Mutating a nanobody against phosphoribosyl-AMP cyclohydrolase

The target is phosphoribosyl-AMP cyclohydrolase: MPDLFPSLKYHDGLIPVIVQDAKTLQVLMFAFANEEAVSLTRSTGYAHYFSRSRNKLWKKGEESGHLQKIVRICVDCDEDCLLYLVEQTGCACHEGYASCFFRTMEGEVILPRLKDPADIYSR

The starting nanobody, numbered sequentially along its chain, is: QVQLVESGGGLVQPGGSLRLSCAASGFGEGMFAKNAMGWFRQAPGQGLEAVAAIGPGGGRTYYADSVKGRFTISRDNSKNTLYLQMNSLRAEDTAVYYCAADALGSTTNPDKFYYWGQGTLVTVSS

In silico complex, binder last:
């Protein structure tokens, strides 16, 4: 009754997140977030996710500088999926593409490589 | 590191008024305004009770039935501050009042708020 936010429906402690460039509307990536990752995203203004394979919270771009500044968070009609509209610094994909969805199911690369992966993480 | 710090508690006679403040720090630029905020209270020997809550834009509010018409929640997003104006105070309003932020669905369930202040004591006594 007195809900000021939509109720978020987590499954096994996770909610799926679609990430979209706020300017171009390009879909950049898909990830999962736990409650802590969502809370840190909402408090800091930068996207945080939860890696199931590493069992670990992470701030997107913390090491590379390729941060995702939150412009808007949308909730789907069933309240079990989030959309992050972001200002993406650099590349969302660690392979140097603007989007993690840079190739077709047949393997055809359909986006230009914007940065050499070695340059993203080299220090 | 979000921090919430309450102030404005104290001793007041029945029928009196107090204004509580909650100063927030550690939110990223503009992010305080995007978080729901609430006031909870805990009387001696009781659990936490939701008192009032306010949405990010300040237009949507909730009040417990016990405080409707007497208490007013408000926020100043330019100062990262939440307020509770408490009028017509009664002995049953005696409690520690807590500021909370980042409601994850429900404004009345304390388990859905991620950030909490230390509390400020309000005593209503003649």
């Amino acid at each position: 009754m007195p809900d000021l936010f939509p109720s978020l429906k987590y499954h096994d402690g996770l909610i799926p997140v679609i990430v979209q460039d706020a300017k171009t509307l390009q879909v950049l990536m898909f990830a999962f977030a736990n409650e802590e990752a969502v809370s840190l995203t909402r408090s800091t203004g930068y996207a945080h996710y939860f890696s199931r394979s590493r069992n670990k919270l992470w701030k997107k771009g913390e090491e590379s500088g390729h941060l995702q500044k939150i412009v808007r968070i949308c909730v789907d009609c069933d309240e079990d999926c989030l959309l992050y509209l972001v200002e993406q610094t650099g590349c969302a994909c660690h392979e140097g593409y603007a989007s993690c969805f840079f190739r077709t199911m047949e393997g055809e690369v359909i986006l230009p490589r914007l940065k050499d992966p070695a340059d993203i993480y080299s220090r | 590191q979000v921090q919430l710090v309450e102030s404005g508690g104290g001793l007041v006679q029945p029928g009196g008024s107090l204004r509580l403040s909650c100063a927030a720090s550690g939110f990223g630029e503009g992010m305080f305004a995007k978080n729901a905020m609430g006031w909870f209270r805990q009387a001696p020997g009781q659990g936490l009770e939701a008192v009032a809550a306010i949405g990010p834009g300040g237009g949507r509010t909730y009040y417990a039935d016990s405080v409707k018409g007497r208490f007013t929640i408000s926020r100043d997003n330019s100062k990262n501050t939440l307020y509770l104006q408490m009028n017509s105070l009664r002995a049953e309003d005696t409690a520690v009042y807590y500021c909370a932020a980042d409601a994850l669905g429900s404004t009345t369930n304390p388990d859905k708020f991620y950030y909490w202040g230390q509390g400020t004591l309000v005593t209503v006594s003649s």

All structures here are computer models, and all binding effects are predicted from them rather than measured.

Trial 1 makes M31A and K34F in CDR1 and L104D in CDR3. M31 lies against target R42, S43 and G45, K34 hydrogen-bonds to the backbone of target V71, and L104 rests on target E35. The set is predicted to be affinity-enhancing and becomes the parent sequence. F34 now packs against target R42, G45, I70 and V71, while A31 touches target S43 and T44. An aromatic ring between helix and strand plausibly outweighs placing D104 near the like-charged target E35, though no mutation is tested alone.

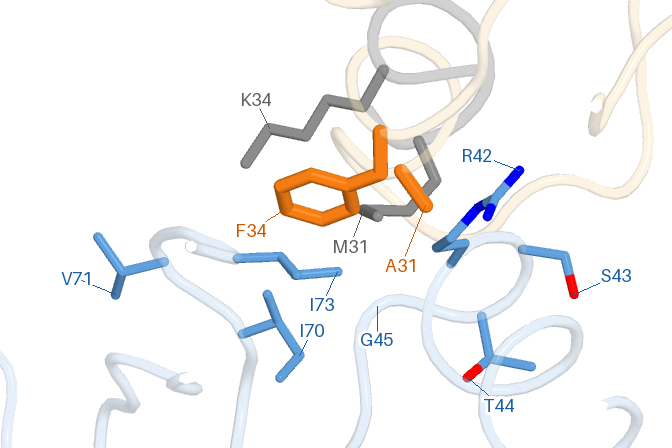
M31A and K34F beside target R42 to G45, I70 and V71, with old side chains gray, new ones orange and target residues blue. Here and below, any dashes link polar atoms that lie close in one sampled model; a bond that most other predictions lack is treated as absent in the text.

Trial 2 makes G28Q in CDR1 and Y115R in CDR3. Both old residues meet target S43, G28 through a hydrogen bond between backbones and Y115 by packing. Versus the parent sequence, the variant is predicted to be the stronger binder, and both mutations are kept. Q28 hydrogen-bonds to target Y46 and lies along Y46 and K69, whereas R115 finds no lasting partner. Glutamine's reach probably repays the contacts lost around target S43.

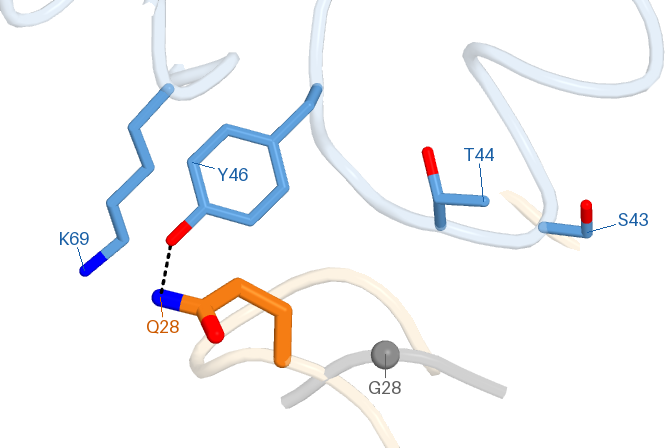
G28Q with target S43, T44, Y46 and K69.

Trial 3 makes A31M and F34R. A31 only grazes target R42, T44 and G45, while F34 sits between the target's helix and strand. Here predicted binding falls sharply, so the parent sequence stays. The variant has no reliable pose, but methionine was accommodated at 31 before, so I suspect the charged arginine beside nonpolar target I70 and V71.

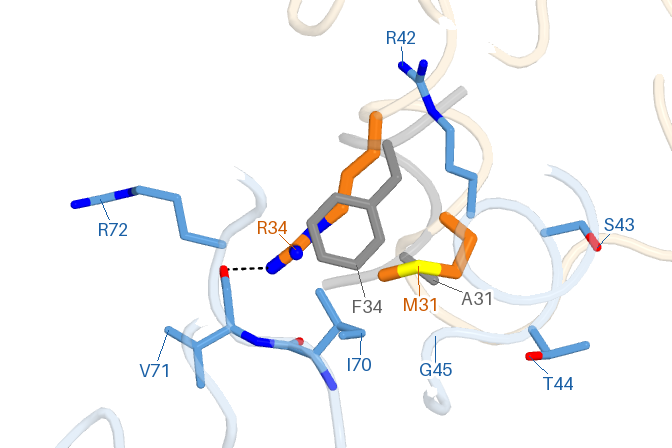
F34R and A31M with target R42 to G45 and I70 to R72.

Trial 4 makes F27L in CDR1 and G105K in CDR3, where the old residues just brush target S43 and F5, respectively. For this pair, predicted binding is lower. L27 stays marginal and K105 gains a salt bridge to target E35, but binder D104 now lies near that same acid, and binder E29 loses its salt bridge to target K69. The new ion pair apparently fails to cover those costs.

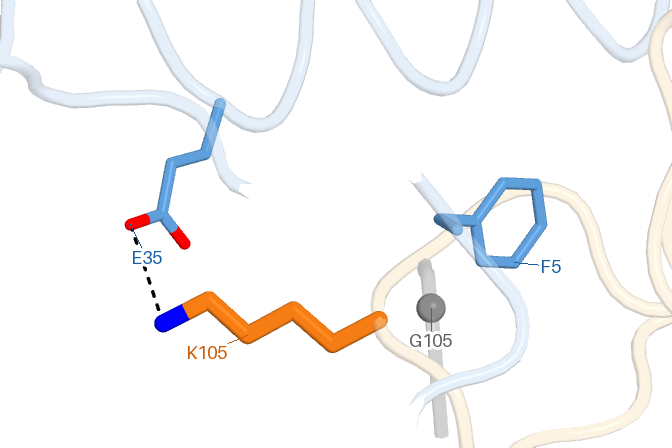
G105K with target F5 and E35.

Trial 5 combines F34E with T61Y in CDR2. F34 contacts the patch around target I70 and V71, and T61 skims target P2 and L4. The prediction classes the mutant as strongly affinity-reducing. It cannot be placed with confidence, but burying a carboxylate where the ring sat would be costly, and the larger tyrosine may contribute.

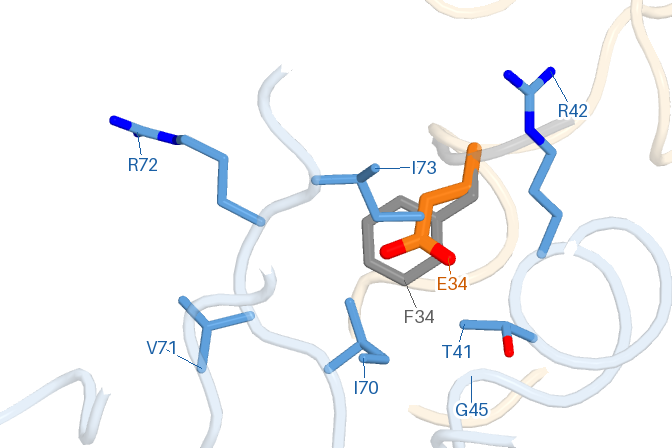
F34E laid onto the parent's pose, near target R42, G45, I70 and V71.

Trial 6 makes F34V and D104E, replacing the same ring and an aspartate that by now hydrogen-bonds to target S39. Against the parent sequence, this variant is expected to be a much weaker binder. No dependable pose emerges. Valine may be too short to span the patch despite being hydrophobic, or the longer glutamate may spoil the hydrogen bond.

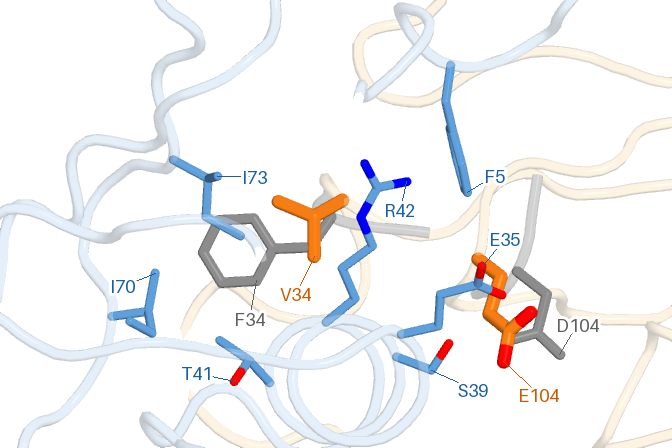
F34V and D104E laid onto the parent's pose, near target E35, S39, R42 and I70.

Trial 7 makes Q28G and A36V in CDR1. Q28 engages target Y46 and K69, and A36 sits against target L4 and F5. Here the mutations greatly lower computed binding and leave the pose unresolved. Earlier designs docked with glycine at 28, which suggests that the branched valine crowds the target's N-terminal loop.

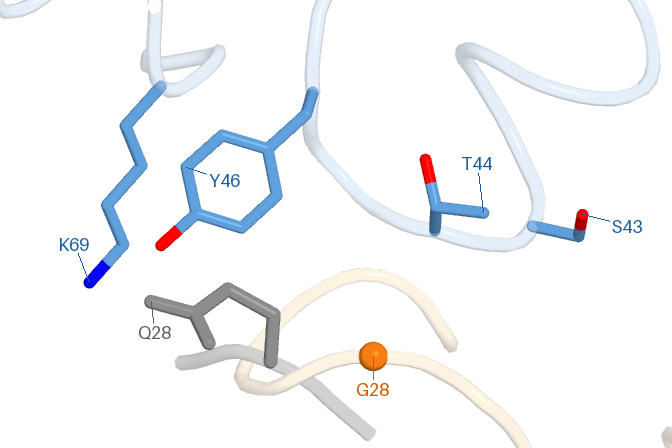
Q28G with target S43, T44, Y46 and K69.

Trial 8 makes D102S and R115A in CDR3. D102, initially salt-bridged to target R42, now only grazes target F5, and R115 has no stable contact. For this pair, predicted binding is higher, and it becomes the parent sequence. Neither new side chain adds a contact, but binder A103 gains packing on target S43 and D104 on target S39, while binder R60 loses a hydrogen bond to the backbone of target F5. Removing charges with no target partner may let CDR3 settle against the helix.

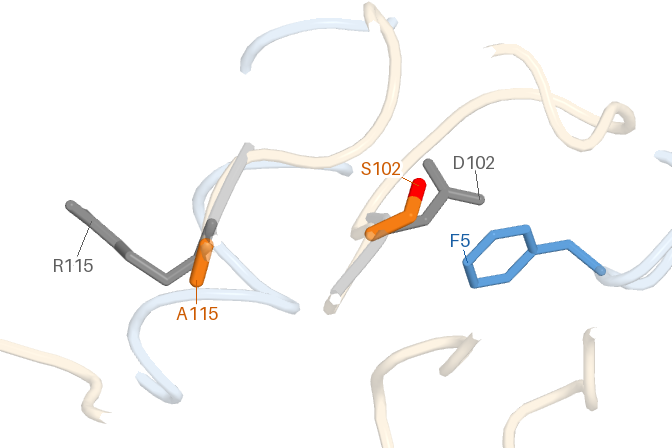
D102S and R115A with target F5.

Trial 9 makes E29V, P56K and S102I, one in each CDR. E29 pairs with target K69, P56 rests on target F5, and S102 lightly touches that same ring. The mutant is predicted to be strongly affinity-reducing. Without a trustworthy pose, the likely culprits are the missing ion pair and a lysine beside a hydrophobic loop, though I102 cannot be excluded.

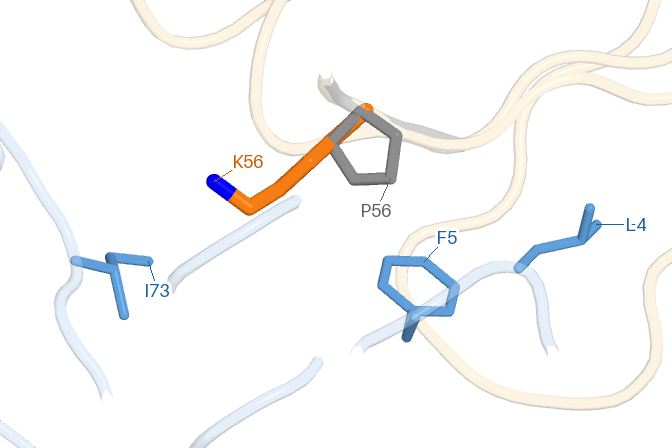
P56K laid onto the parent's pose, near target L4, F5 and I73.

Trial 10 pairs Q28G with T107V in CDR3. Q28 holds target Y46 and K69, while T107 skims target M1, P2 and L4. Versus the parent sequence, the variant is modelled as the weaker binder. The pose shifts: G28 regains its backbone hydrogen bond to target S43, V107 has no steady partner, E29 parts from target K69, and A36 and A53 leave target L4. Q28 may therefore help orient the whole nanobody. This milder loss also adds to the suspicion of A36V in trial 7.

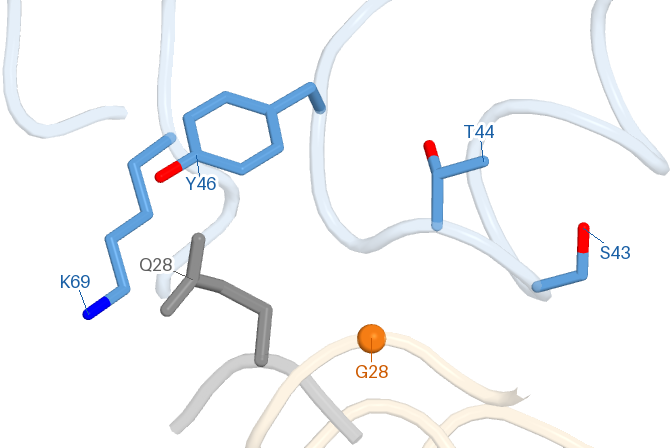
Q28G beside target S43, T44, Y46 and K69.

Trial 11 makes N35L in CDR1 and A103I in CDR3. N35 hydrogen-bonds to the backbone of target R42. A103 bonds through its own backbone to target S39 and R42 and nestles against S39 and S43. Here predicted binding drops steeply, with no convincing pose. Leucine cannot replace the amide's hydrogen bond, and isoleucine is probably too bulky so close to the helix.

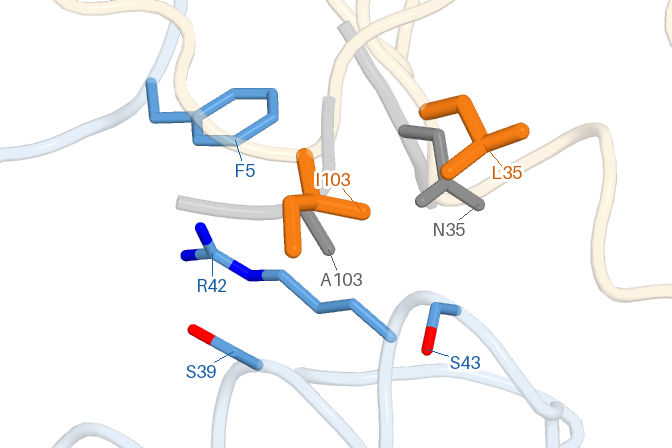
A103I and N35L with target F5, S39, R42 and S43.

Trial 12 makes A53K in CDR2 and A103T. A53 touches target L4, and A103 lies against the target helix. For these mutations, computed binding is far lower, and the placement is uncertain. A second branched residue at 103 fits the idea of a tight space, but a long, charged lysine beside target L4 could equally be responsible.

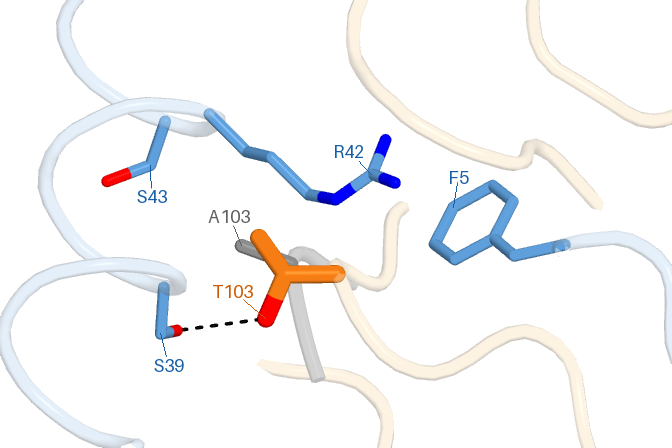
A103T with target F5, S39, R42 and S43.

Trial 13 makes G105L and Y114P in CDR3. G105 scarcely reaches target F5, and Y114 leans on target S43. This mutant is classed as strongly affinity-reducing in the prediction, with no reliable contacts to inspect. Losing glycine and introducing proline both restrict the backbone, so the loop may change shape as well as lose the tyrosine contact.

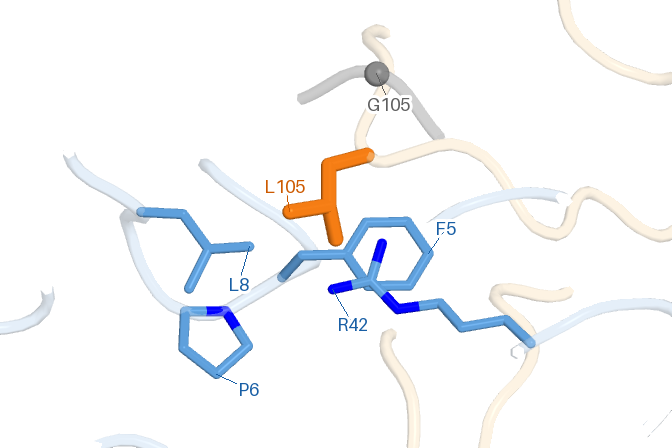
G105L laid onto the parent's pose, near target F5, P6, L8 and R42.

Trial 14 makes P56S and S102D. P56 packs against target F5, which S102 only brushes. Compared with the parent sequence, the variant is predicted to bind far more weakly, and it finds no clear pose. Earlier designs accommodated D102, so losing proline's rigid, nonpolar ring is the likelier cause, consistent with trial 9.

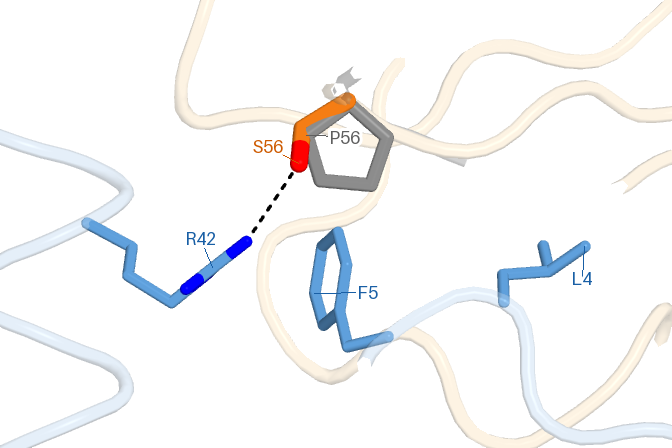
P56S with target L4, F5 and R42.

Trial 15 makes N35T and T61F. N35 bonds to the backbone of target R42, and T61 just reaches target P2. Here the pair lowers modelled binding substantially. T35 loses the hydrogen bond and merely grazes target F5, R42 and S43, while F61 remains peripheral. Binder T107 gains packing on target D3 and L4, but D104 loses its packing on target S39, as does S106 on target D3. Threonine is probably too short to stand in for asparagine.

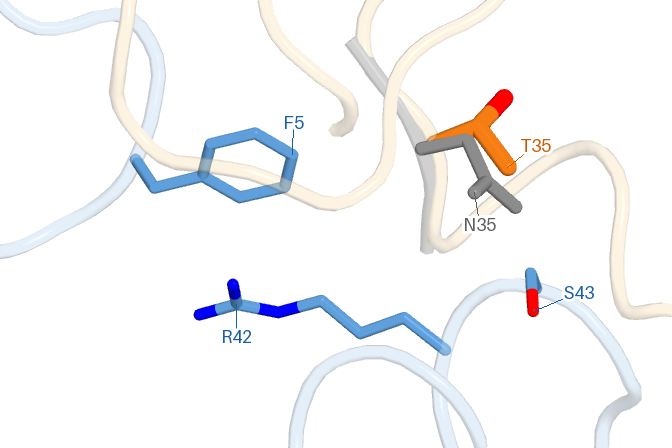
N35T with target F5, R42 and S43.

Trial 16 makes F34K and D104L, restoring two starting residues. F34 covers the patch around target I70, and D104 hydrogen-bonds to and packs against target S39. For this reversion, expected binding is much lower. No credible pose results, although the starting design docked with both residues, so context seems to matter. Losing the ring and the hydrogen bond together is a plausible cause.

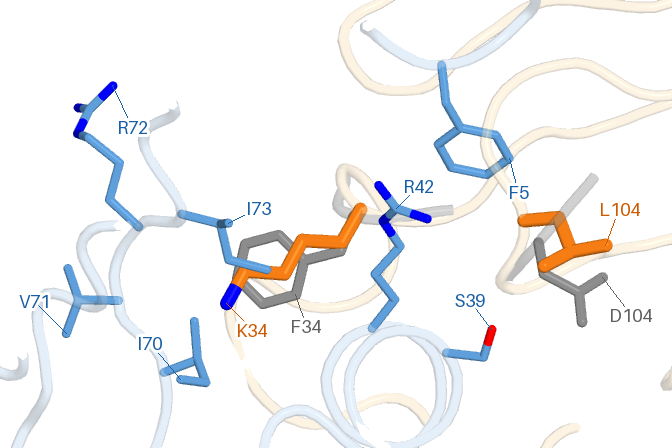
F34K and D104L laid onto the parent's pose, near target S39, R42, I70 and V71.

Trial 17 combines F34Q with G55W in CDR2. F34 meets target R42, G45, I70 and V71, and G55 is in faint contact with target L4. The mutant is computed to be strongly affinity-reducing, and its pose is undetermined. Glutamine lacks the ring's broad nonpolar face, and tryptophan may not fit where glycine sat.

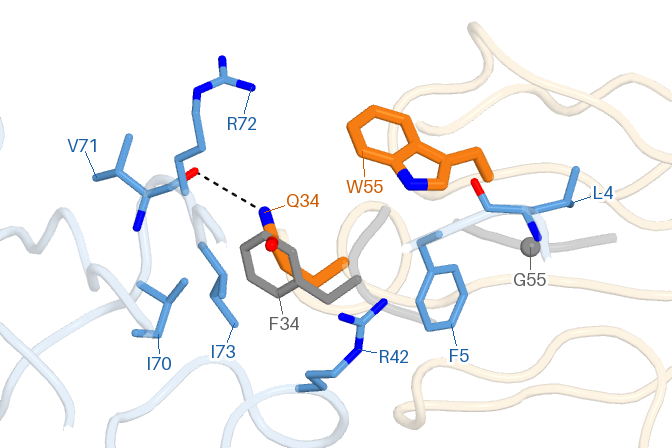
F34Q and G55W with target L4, F5, R42, I70 and V71.

The best design comes from trial 8 and carries G28Q, M31A, K34F, D102S, L104D and Y115A relative to the start. It is predicted to bind far better than the starting nanobody, with moderate confidence in the modelled interface.

Its sequence is: QVQLVESGGGLVQPGGSLRLSCAASGFQEGAFAFNAMGWFRQAPGQGLEAVAAIGPGGGRTYYADSVKGRFTISRDNSKNTLYLQMNSLRAEDTAVYYCAASADGSTTNPDKFYAWGQGTLVTVSS

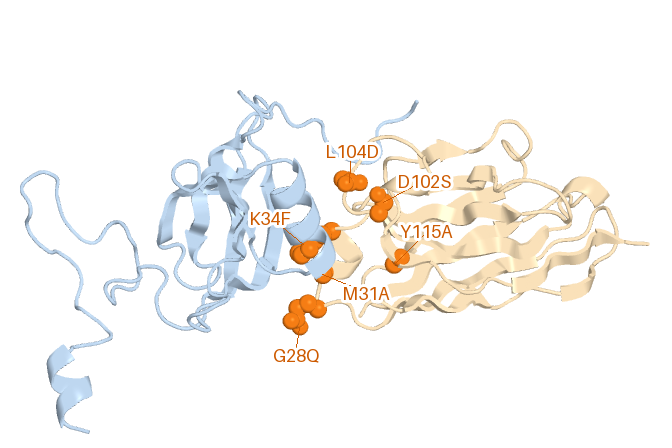
The final complex, with the target pale blue, the binder pale orange and side chains that differ from the start as orange spheres.

The predictions favor a binder that holds three neighboring parts of this target, though each preference is inferred from mutations made in combination. Toward the target's strand, they favor phenylalanine at binder position 34, against target R42, G45, I70 and V71; every variant replacing it with a charged, polar or smaller residue fares much worse. Nearby, they favor glutamine at 28 to reach target Y46 and an acid at 29 to pair with target K69.

Along the target helix from S39 to S43, they favor compact residues and close hydrogen bonds, supplied by binder N35, A103 and D104, with Y114 alongside. Against target L4 and F5, they favor small nonpolar side chains, namely binder A36, A53 and P56. They argue against adding bulk or charge at these close contacts, restricting the CDR3 backbone, or gaining a salt bridge at the expense of existing ones. Where the binder hardly meets the target, at 102 and 115, they favor small, neutral serine and alanine.